# Mutating a nanobody against a Bacteroidales phage protein

The nanobody covers a patch of loop and strand on a phage protein from Bacteroidales, where hydrophobic side chains lie among charged ones. Every structure and outcome here is computed, and none comes from a binding measurement.

Target: MSTIIRKQVNAFNWIEVNDFSKIINRKKYDTATAELLLWEYIDTEKSEIAEWGYHKAVFLFQKKNGEFFSYMVGFDSLHIDNFLLITRHQLTPLSENETKDFVEKYGDGEDYEKIFGEVEE

Starting nanobody: QVQLQESGGGLVQAGGSLRLSCAASAALSDFSVVGWYRQAPGKERAAAAAASGVGYTKAADSVKGRFTISRDNAKNTVYLQMNSLKPEDTAVYYCAARDRDDPDVVYWGQGTQVTVSS

Folding the sequences together gives this model.
Amino acid sequence: MSTIIRKQVNAFNWIEVNDFSKIINRKKYDTATAELLLWEYIDTEKSEIAEWGYHKAVFLFQKKNGEFFSYMVGFDSLHIDNFLLITRHQLTPLSENETKDFVEKYGDGEDYEKIFGEVEE
Amino acid sequence: QVQLQESGGGLVQAGGSLRLSCAASAALSDFSVVGWYRQAPGKERAAAAAASGVGYTKAADSVKGRFTISRDNAKNTVYLQMNSLKPEDTAVYYCAARDRDDPDVVYWGQGTQVTVSS
Repeated sequence: MSTIIRKQVNAFNWIEVNDFSKIINRKKYDTATAELLLWEYIDTEKSEIAEWGYHKAVFLFQKKNGEFFSYMVGFDSLHIDNFLLITRHQLTPLSENETKDFVEKYGDGEDYEKIFGEVEE
Repeated sequence: QVQLQESGGGLVQAGGSLRLSCAASAALSDFSVVGWYRQAPGKERAAAAAASGVGYTKAADSVKGRFTISRDNAKNTVYLQMNSLKPEDTAVYYCAARDRDDPDVVYWGQGTQVTVSS
């Protein structure tokens, strides 16, 4: 099983997110063959903690044919910051506008311009 | 109030096996993570193993390969299969579960004694 990331996230925890694939609308979305454009490990917004756990890893991928998709992974532990486990994961095909929204939310200006080109000041 | 009830502890010789059970008064889907802690005499309580509802598990390095956590959602029960037991596994074992809807809340069982003789 190949791995998207393996990273130490605090003194007590490593996260490991393995490659994942899913067929949606008769199309294959596969993190192992797509290009990873952006990822972040973030605190989950308070309103989302019940669904996603305290922490998320968010990934933006582009297929070889140019289509975008996200892979989002929620983490929680039995006691805060001890034994982080994946509690939810979701792969979602994205439109161009949804991809721009994703990068505005989770990336910075350099990430946006790297993917979509320079924007007006 | 959610209640967790452990059972299955006892005295066992080194090299032996035990299976602990933790019956929950609520559906296991109400918890984001469930698992087992243990506390040996004079030591701090330490995580032994944990599981999420989507099939991910983790075990402490000291028990990796020997302890296996599992769930039976139909019975609202979490198990800890403990193999190749060693005297250093002697501890009170506590079931614990994190509330999915109120993540600041962790429920704890009363504990069950496991004693591993040489």

Numbering is sequential along each chain, without an antibody scheme. At the start, the binder's CDR1 loop meets target D76 to L78, CDR2 covers target F83, I86 and T87, and CDR3 reaches target I49, Y54 and D76 to L78. Each round mutates the working design, the best so far.

## Round 1: P103D

What happens when a CDR3 proline becomes aspartate?

Result: The variant is predicted to bind far worse and is dropped. Binder P103 rests against target I49 and Y54, and its backbone hydrogen-bonds to Y54. The mutant has no reliable pose, perhaps because aspartate loosens the loop and puts charge beside nonpolar groups.

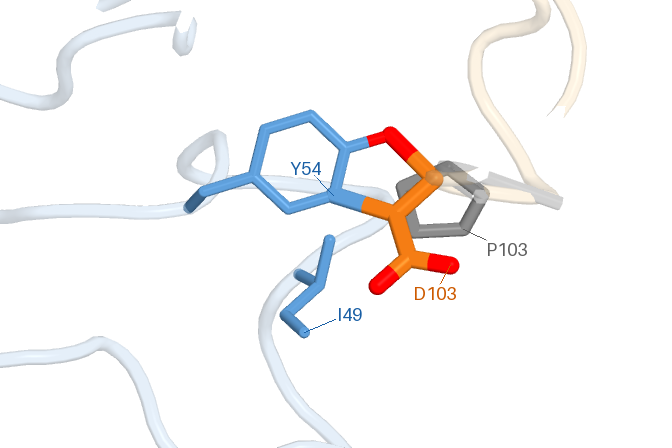
P103D near target I49 and Y54, with the old side chain gray, the new one orange and target residues blue. In every panel, a dashed line is a polar contact in that particular model; some don't hold up in repeat predictions, and the text doesn't count them.

## Round 2: R100Y

How does tyrosine compare with arginine here in CDR3?

Result: R100Y is predicted to bind better and enters the working design. Arginine only grazes target A50, whereas tyrosine lies against target R88 and hydrogen-bonds to it through the binder backbone. Removing a positive charge near R88 may help. The pose also shifts, bringing binder K58 to target I80 and binder D61 to target D81.

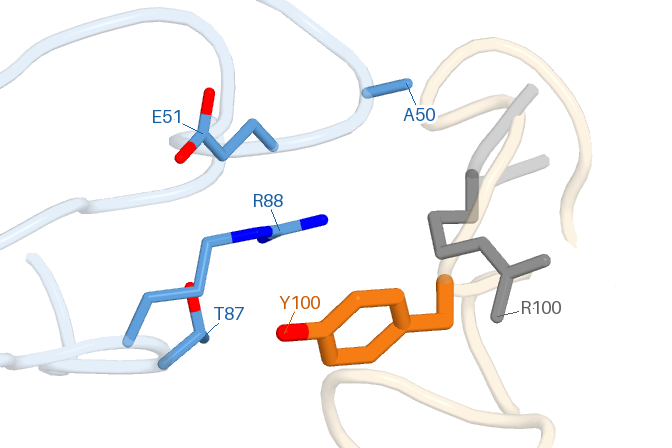
R100Y near target A50, E51, T87 and R88.

## Round 3: A50V+Y56L+D101N

What follows from two aliphatic substitutions in CDR2 and an amide in CDR3?

Result: Predicted binding is far worse, so none is kept. Binder A50 sits close to target L78, I80 and L85, binder Y56 covers target I86, and binder D101 skims target A50. The variant cannot be placed confidently, and no single mutation can be blamed.

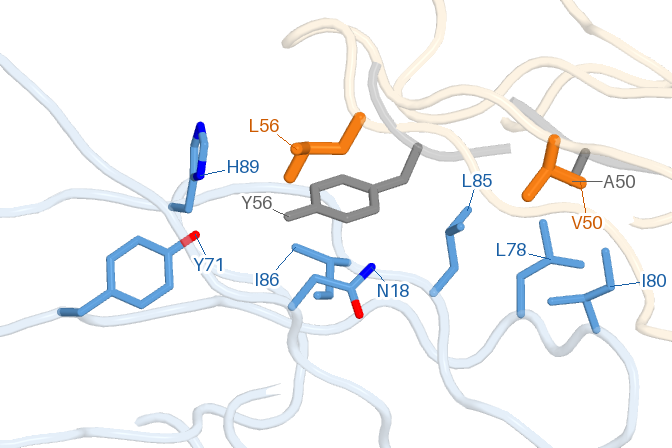
Y56L and A50V near target L78, I80, L85 and I86.

## Round 4: R98L

What if CDR3 trades a positive charge for leucine?

Result: The variant is predicted to bind about as well, and R98 stays. Arginine contacts target D76 and hydrogen-bonds to S77; leucine contacts D76 and L78. Nonpolar contact may offset the lost bond.

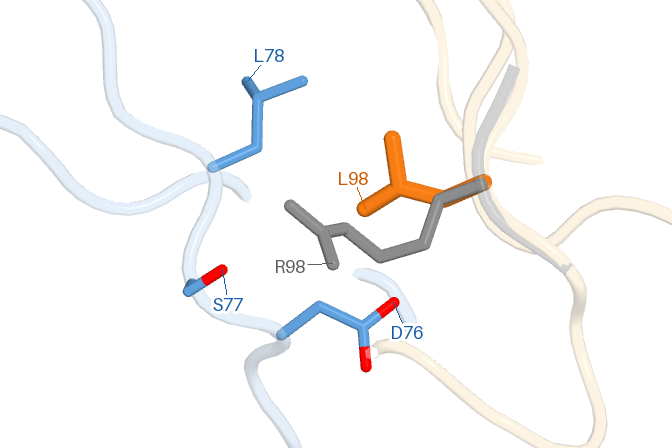
R98L near target D76, S77 and L78.

## Round 5: A50I+Y56V+D104G

How do two branched CDR2 residues and a CDR3 glycine fare?

Result: This set is predicted to bind far worse and is discarded. It enlarges binder A50 beside target L78, removes the ring over target I86, and deletes a side chain that hydrogen-bonds to target Y54. Any of these could matter, and no dependable pose emerges.

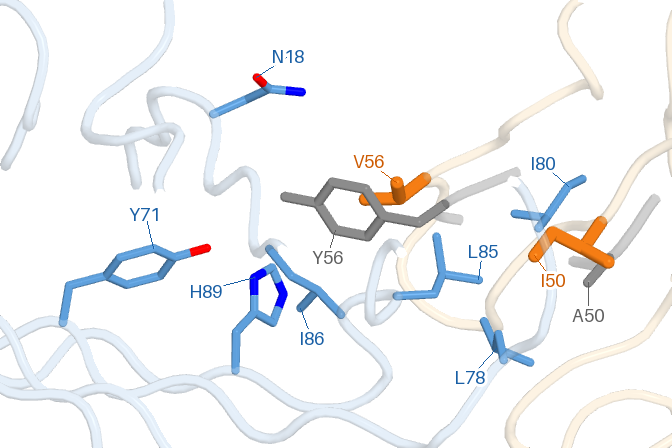
Y56V and A50I near target L78, I80, L85 and I86.

## Round 6: S52H+Y56E

What do histidine and glutamate do in CDR2?

Result: The pair is predicted to bind far worse and is rejected. Binder S52 fits against target L85 and T87 and hydrogen-bonds to the I86 backbone. The new pose is uncertain, but histidine may crowd that space, and glutamate may suit hydrophobic I86 poorly.

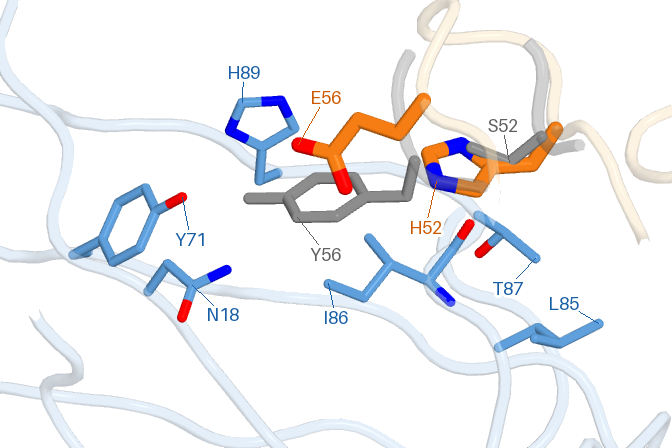
Y56E and S52H near target L85, I86 and T87.

## Round 7: S32L

What if a CDR1 serine becomes leucine?

Result: Predicted binding is far worse, and serine stays. Binder S32 hydrogen-bonds to target D76 and touches T87. Leucine cannot make that bond, which may matter in this design, though no trustworthy pose is available to confirm it.

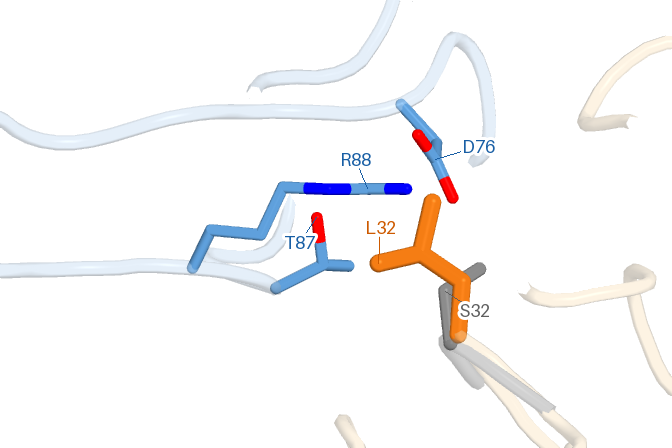
S32L laid onto the earlier design's pose, near target D76, T87 and R88.

## Round 8: R98F

How does an aromatic ring compare with this CDR3 arginine?

Result: Predicted binding is essentially unchanged, so R98 remains. Phenylalanine leans on target L78 in place of arginine's contacts with D76 and S77. As with leucine, the exchange appears even.

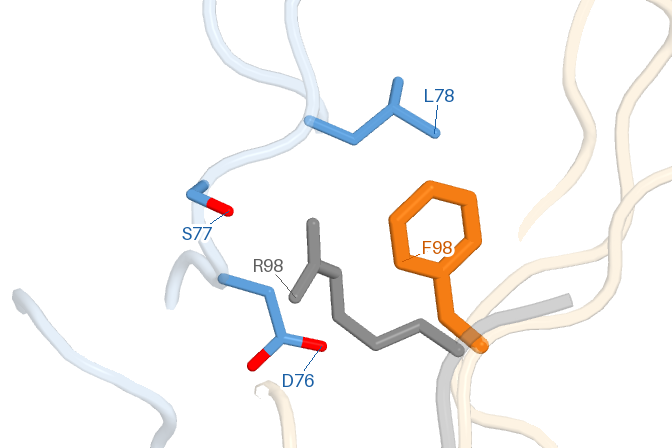
R98F beside target D76, S77 and L78.

## Round 9: S32R+T57V

What comes of arginine in CDR1 with valine in CDR2?

Result: The variant is predicted to bind worse and is set aside. Binder R32 forms a salt bridge with target D76 and hydrogen bonds to the I49 and A50 backbones. However, the pose shifts and contacts with target I80 and D81 disappear, possibly outweighing those gains. Binder position 57 only brushes target L85 either way.

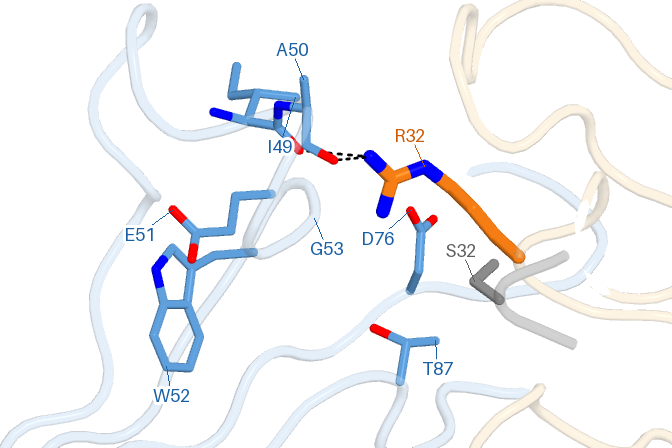
S32R near target I49, A50, D76 and T87.

## Round 10: Y100H+D101Y

What happens when neighboring CDR3 residues become histidine and tyrosine?

Result: This design is predicted to bind far worse and is dropped. Binder H100 hydrogen-bonds to the target A50 backbone instead of engaging R88, while binder Y101 finds no lasting partner. Binder S32 also loses target D76 and T87, so the cost may extend beyond CDR3.

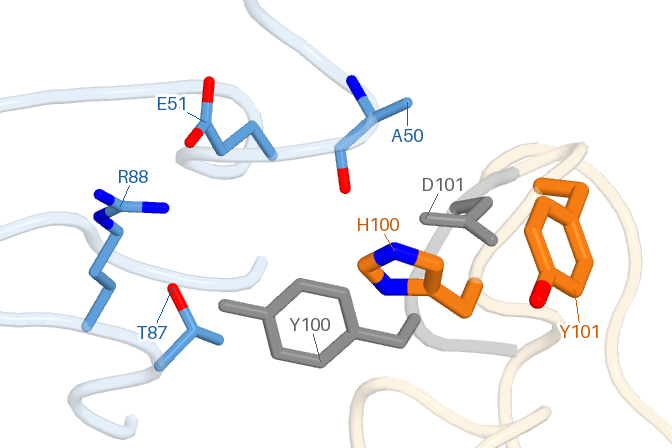
Y100H+D101Y near target A50, E51, T87 and R88.

## Round 11: Y56H+R98K

How do a smaller CDR2 ring and a CDR3 lysine perform?

Result: They are predicted to bind worse, and neither is kept. Binder H56 retains target I86, bonds to its backbone and adds L85, while lysine preserves arginine's contacts with target D76 and S77. These contacts do not explain the decline.

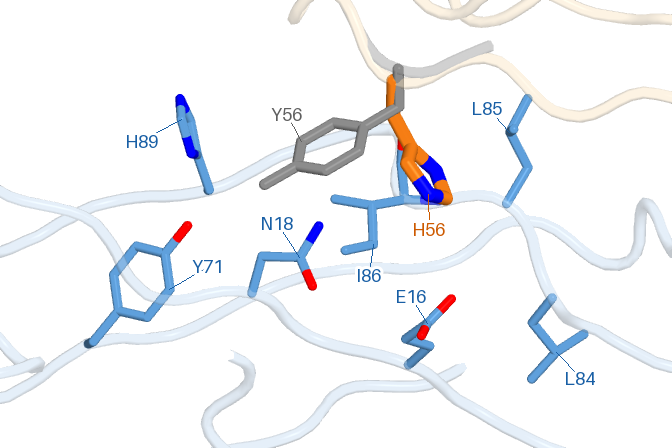
Y56H near target E16, L85 and I86.

## Round 12: S32H

What does histidine do in place of the CDR1 serine?

Result: S32H is predicted to bind far worse and is rejected. Histidine keeps target T87 but exchanges the D76 hydrogen bond for one to the target A50 backbone. Binder V54 loses target I86 and H89, suggesting that CDR2 is unsettled too.

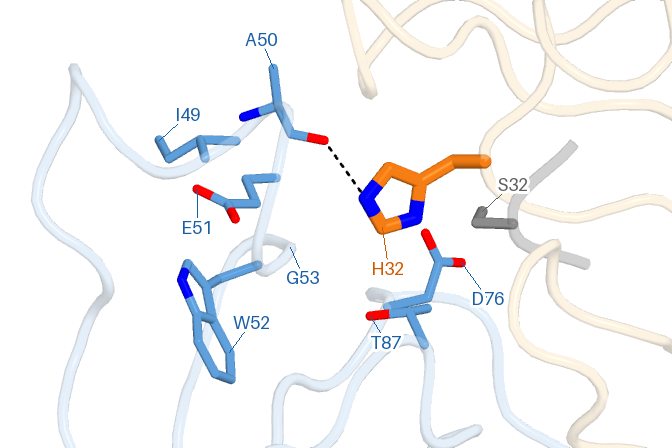
S32H near target A50, D76 and T87.

## Round 13: P103Y+D104E

What if two adjacent CDR3 side chains grow?

Result: Predicted binding is far worse, and the working design stands. Binder Y103 adds target G53 and R88 to proline's contacts, but E104 loses aspartate's hydrogen bonds to target Y54. Binder V33 also leaves target L78. The larger ring apparently cannot compensate.

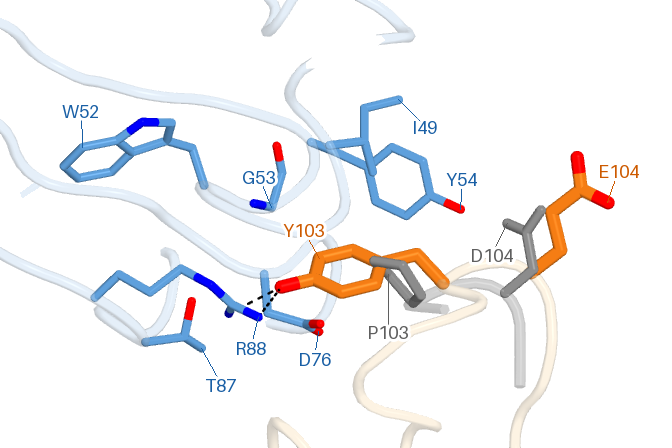
P103Y+D104E near target I49, G53, Y54 and R88.

## Round 14: V54N

How does asparagine compare with this CDR2 valine?

Result: The mutant is predicted to bind far worse, so valine stays. Binder V54 nestles against target I86, T87 and H89. Asparagine yields no convincing pose, perhaps because its amide is costly to bury there.

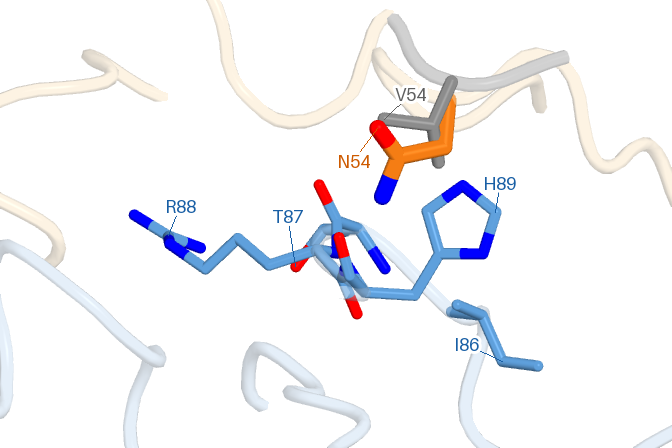
V54N laid onto the earlier design's pose, near target I86, T87, R88 and H89.

## Round 15: K58L+R98L

What happens when leucines replace positive charges in CDR2 and CDR3?

Result: The pair is predicted to bind better, and both join the working design. Binder L58 keeps lysine's contacts with target I80 and F83 and adds L85, while L98 trades target D76 and S77 for L78. Since R98L alone changes little, K58L probably supplies the gain by matching a hydrophobic patch.

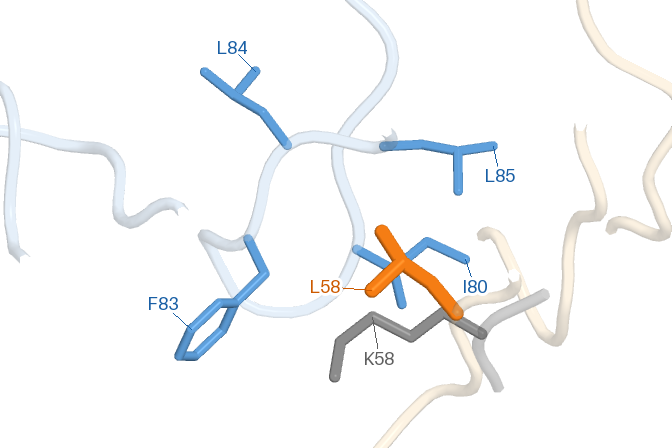
K58L near target I80, F83, L84 and L85.

## Round 16: S32T+V54M

How do threonine in CDR1 and methionine in CDR2 fare?

Result: Predicted binding is far worse, and both are discarded. Threonine keeps the hydrogen bond to target D76 but loses T87. Methionine touches only target H89, where valine spans I86 through H89. Poorer fit along this stretch is plausible, though neither mutation is isolated.

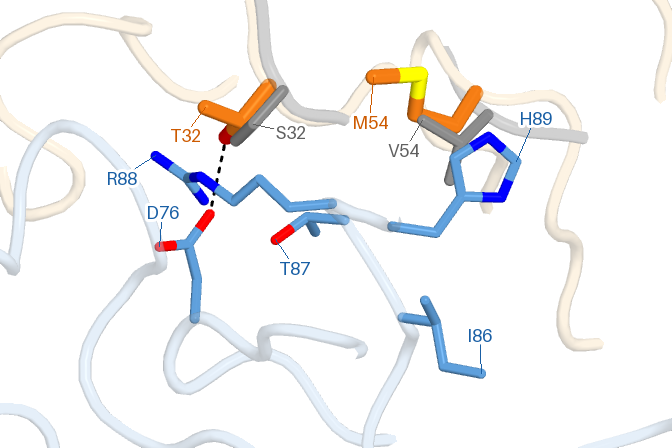
V54M and S32T near target D76, I86, T87 and H89.

## Round 17: T57S

What does removing a methyl group from CDR2 do?

Result: T57S is predicted to bind about equally well and is not adopted. Both residues merely skim target L85, so the methyl probably contributes little.

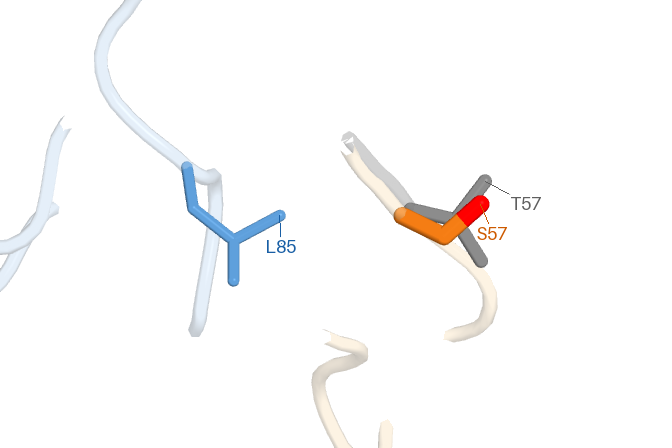
T57S near target L85.

## Round 18: S32L+G53R+D99L

What follows from one mutation in each of CDR1, CDR2 and CDR3?

Result: The trio is predicted to bind better and is carried forward. Binder L32 gives up the bond to target D76 and lies against T87 and R88. Binder positions 53 and 99 make no stable target contact before or after, while L98 loses target L78 and Y100 loses target R88. The contacts do not explain the gain. Because S32L alone fares far worse in round 7, its effect seems to depend on its companions or on the leucines from round 15.

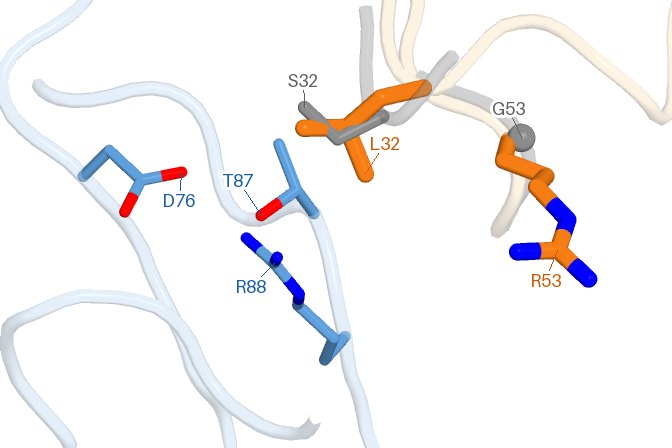
S32L and G53R near target D76, T87 and R88.

## The resulting design

The best design carries S32L+G53R+K58L+R98L+D99L+R100Y. It is predicted to bind far better than the start, with a confidently modelled interface.

Final nanobody: QVQLQESGGGLVQAGGSLRLSCAASAALSDFLVVGWYRQAPGKERAAAAAASRVGYTLAADSVKGRFTISRDNAKNTVYLQMNSLKPEDTAVYYCAALLYDDPDVVYWGQGTQVTVSS

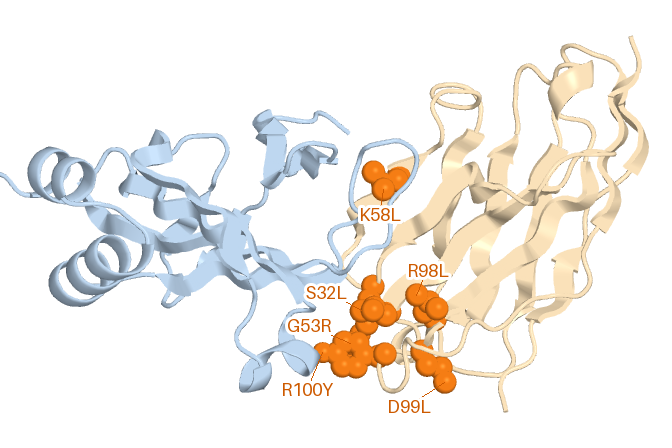
The final complex, with the target pale blue, the binder pale orange and side chains that differ from the start as orange spheres.

## What this target wants

The predictions favor an interface carried mainly by CDR2. Small, polar S52 bonds to the target I86 backbone, compact V54 covers target T87 to H89, and aromatic Y56 reaches target V17, N18, Y71 and I86. Hydrophobic L58 meets target I80, F83, L84 and L85. From CDR1, V33 adds nonpolar contact with target L78 and L85.

Binder position 98 accepts arginine, leucine or phenylalanine, and 57 accepts threonine or serine. Tyrosine is favored over arginine at 100, although its contact does not persist. Leucine at 32 is favored only in the final combination.

The predictions argue against asparagine at binder position 54, aspartate at 103 and lone bulky replacements at 32. Enlarging binder A50 or S52, or replacing Y56 or D104, also looks unfavorable, though that evidence comes only from combined mutations.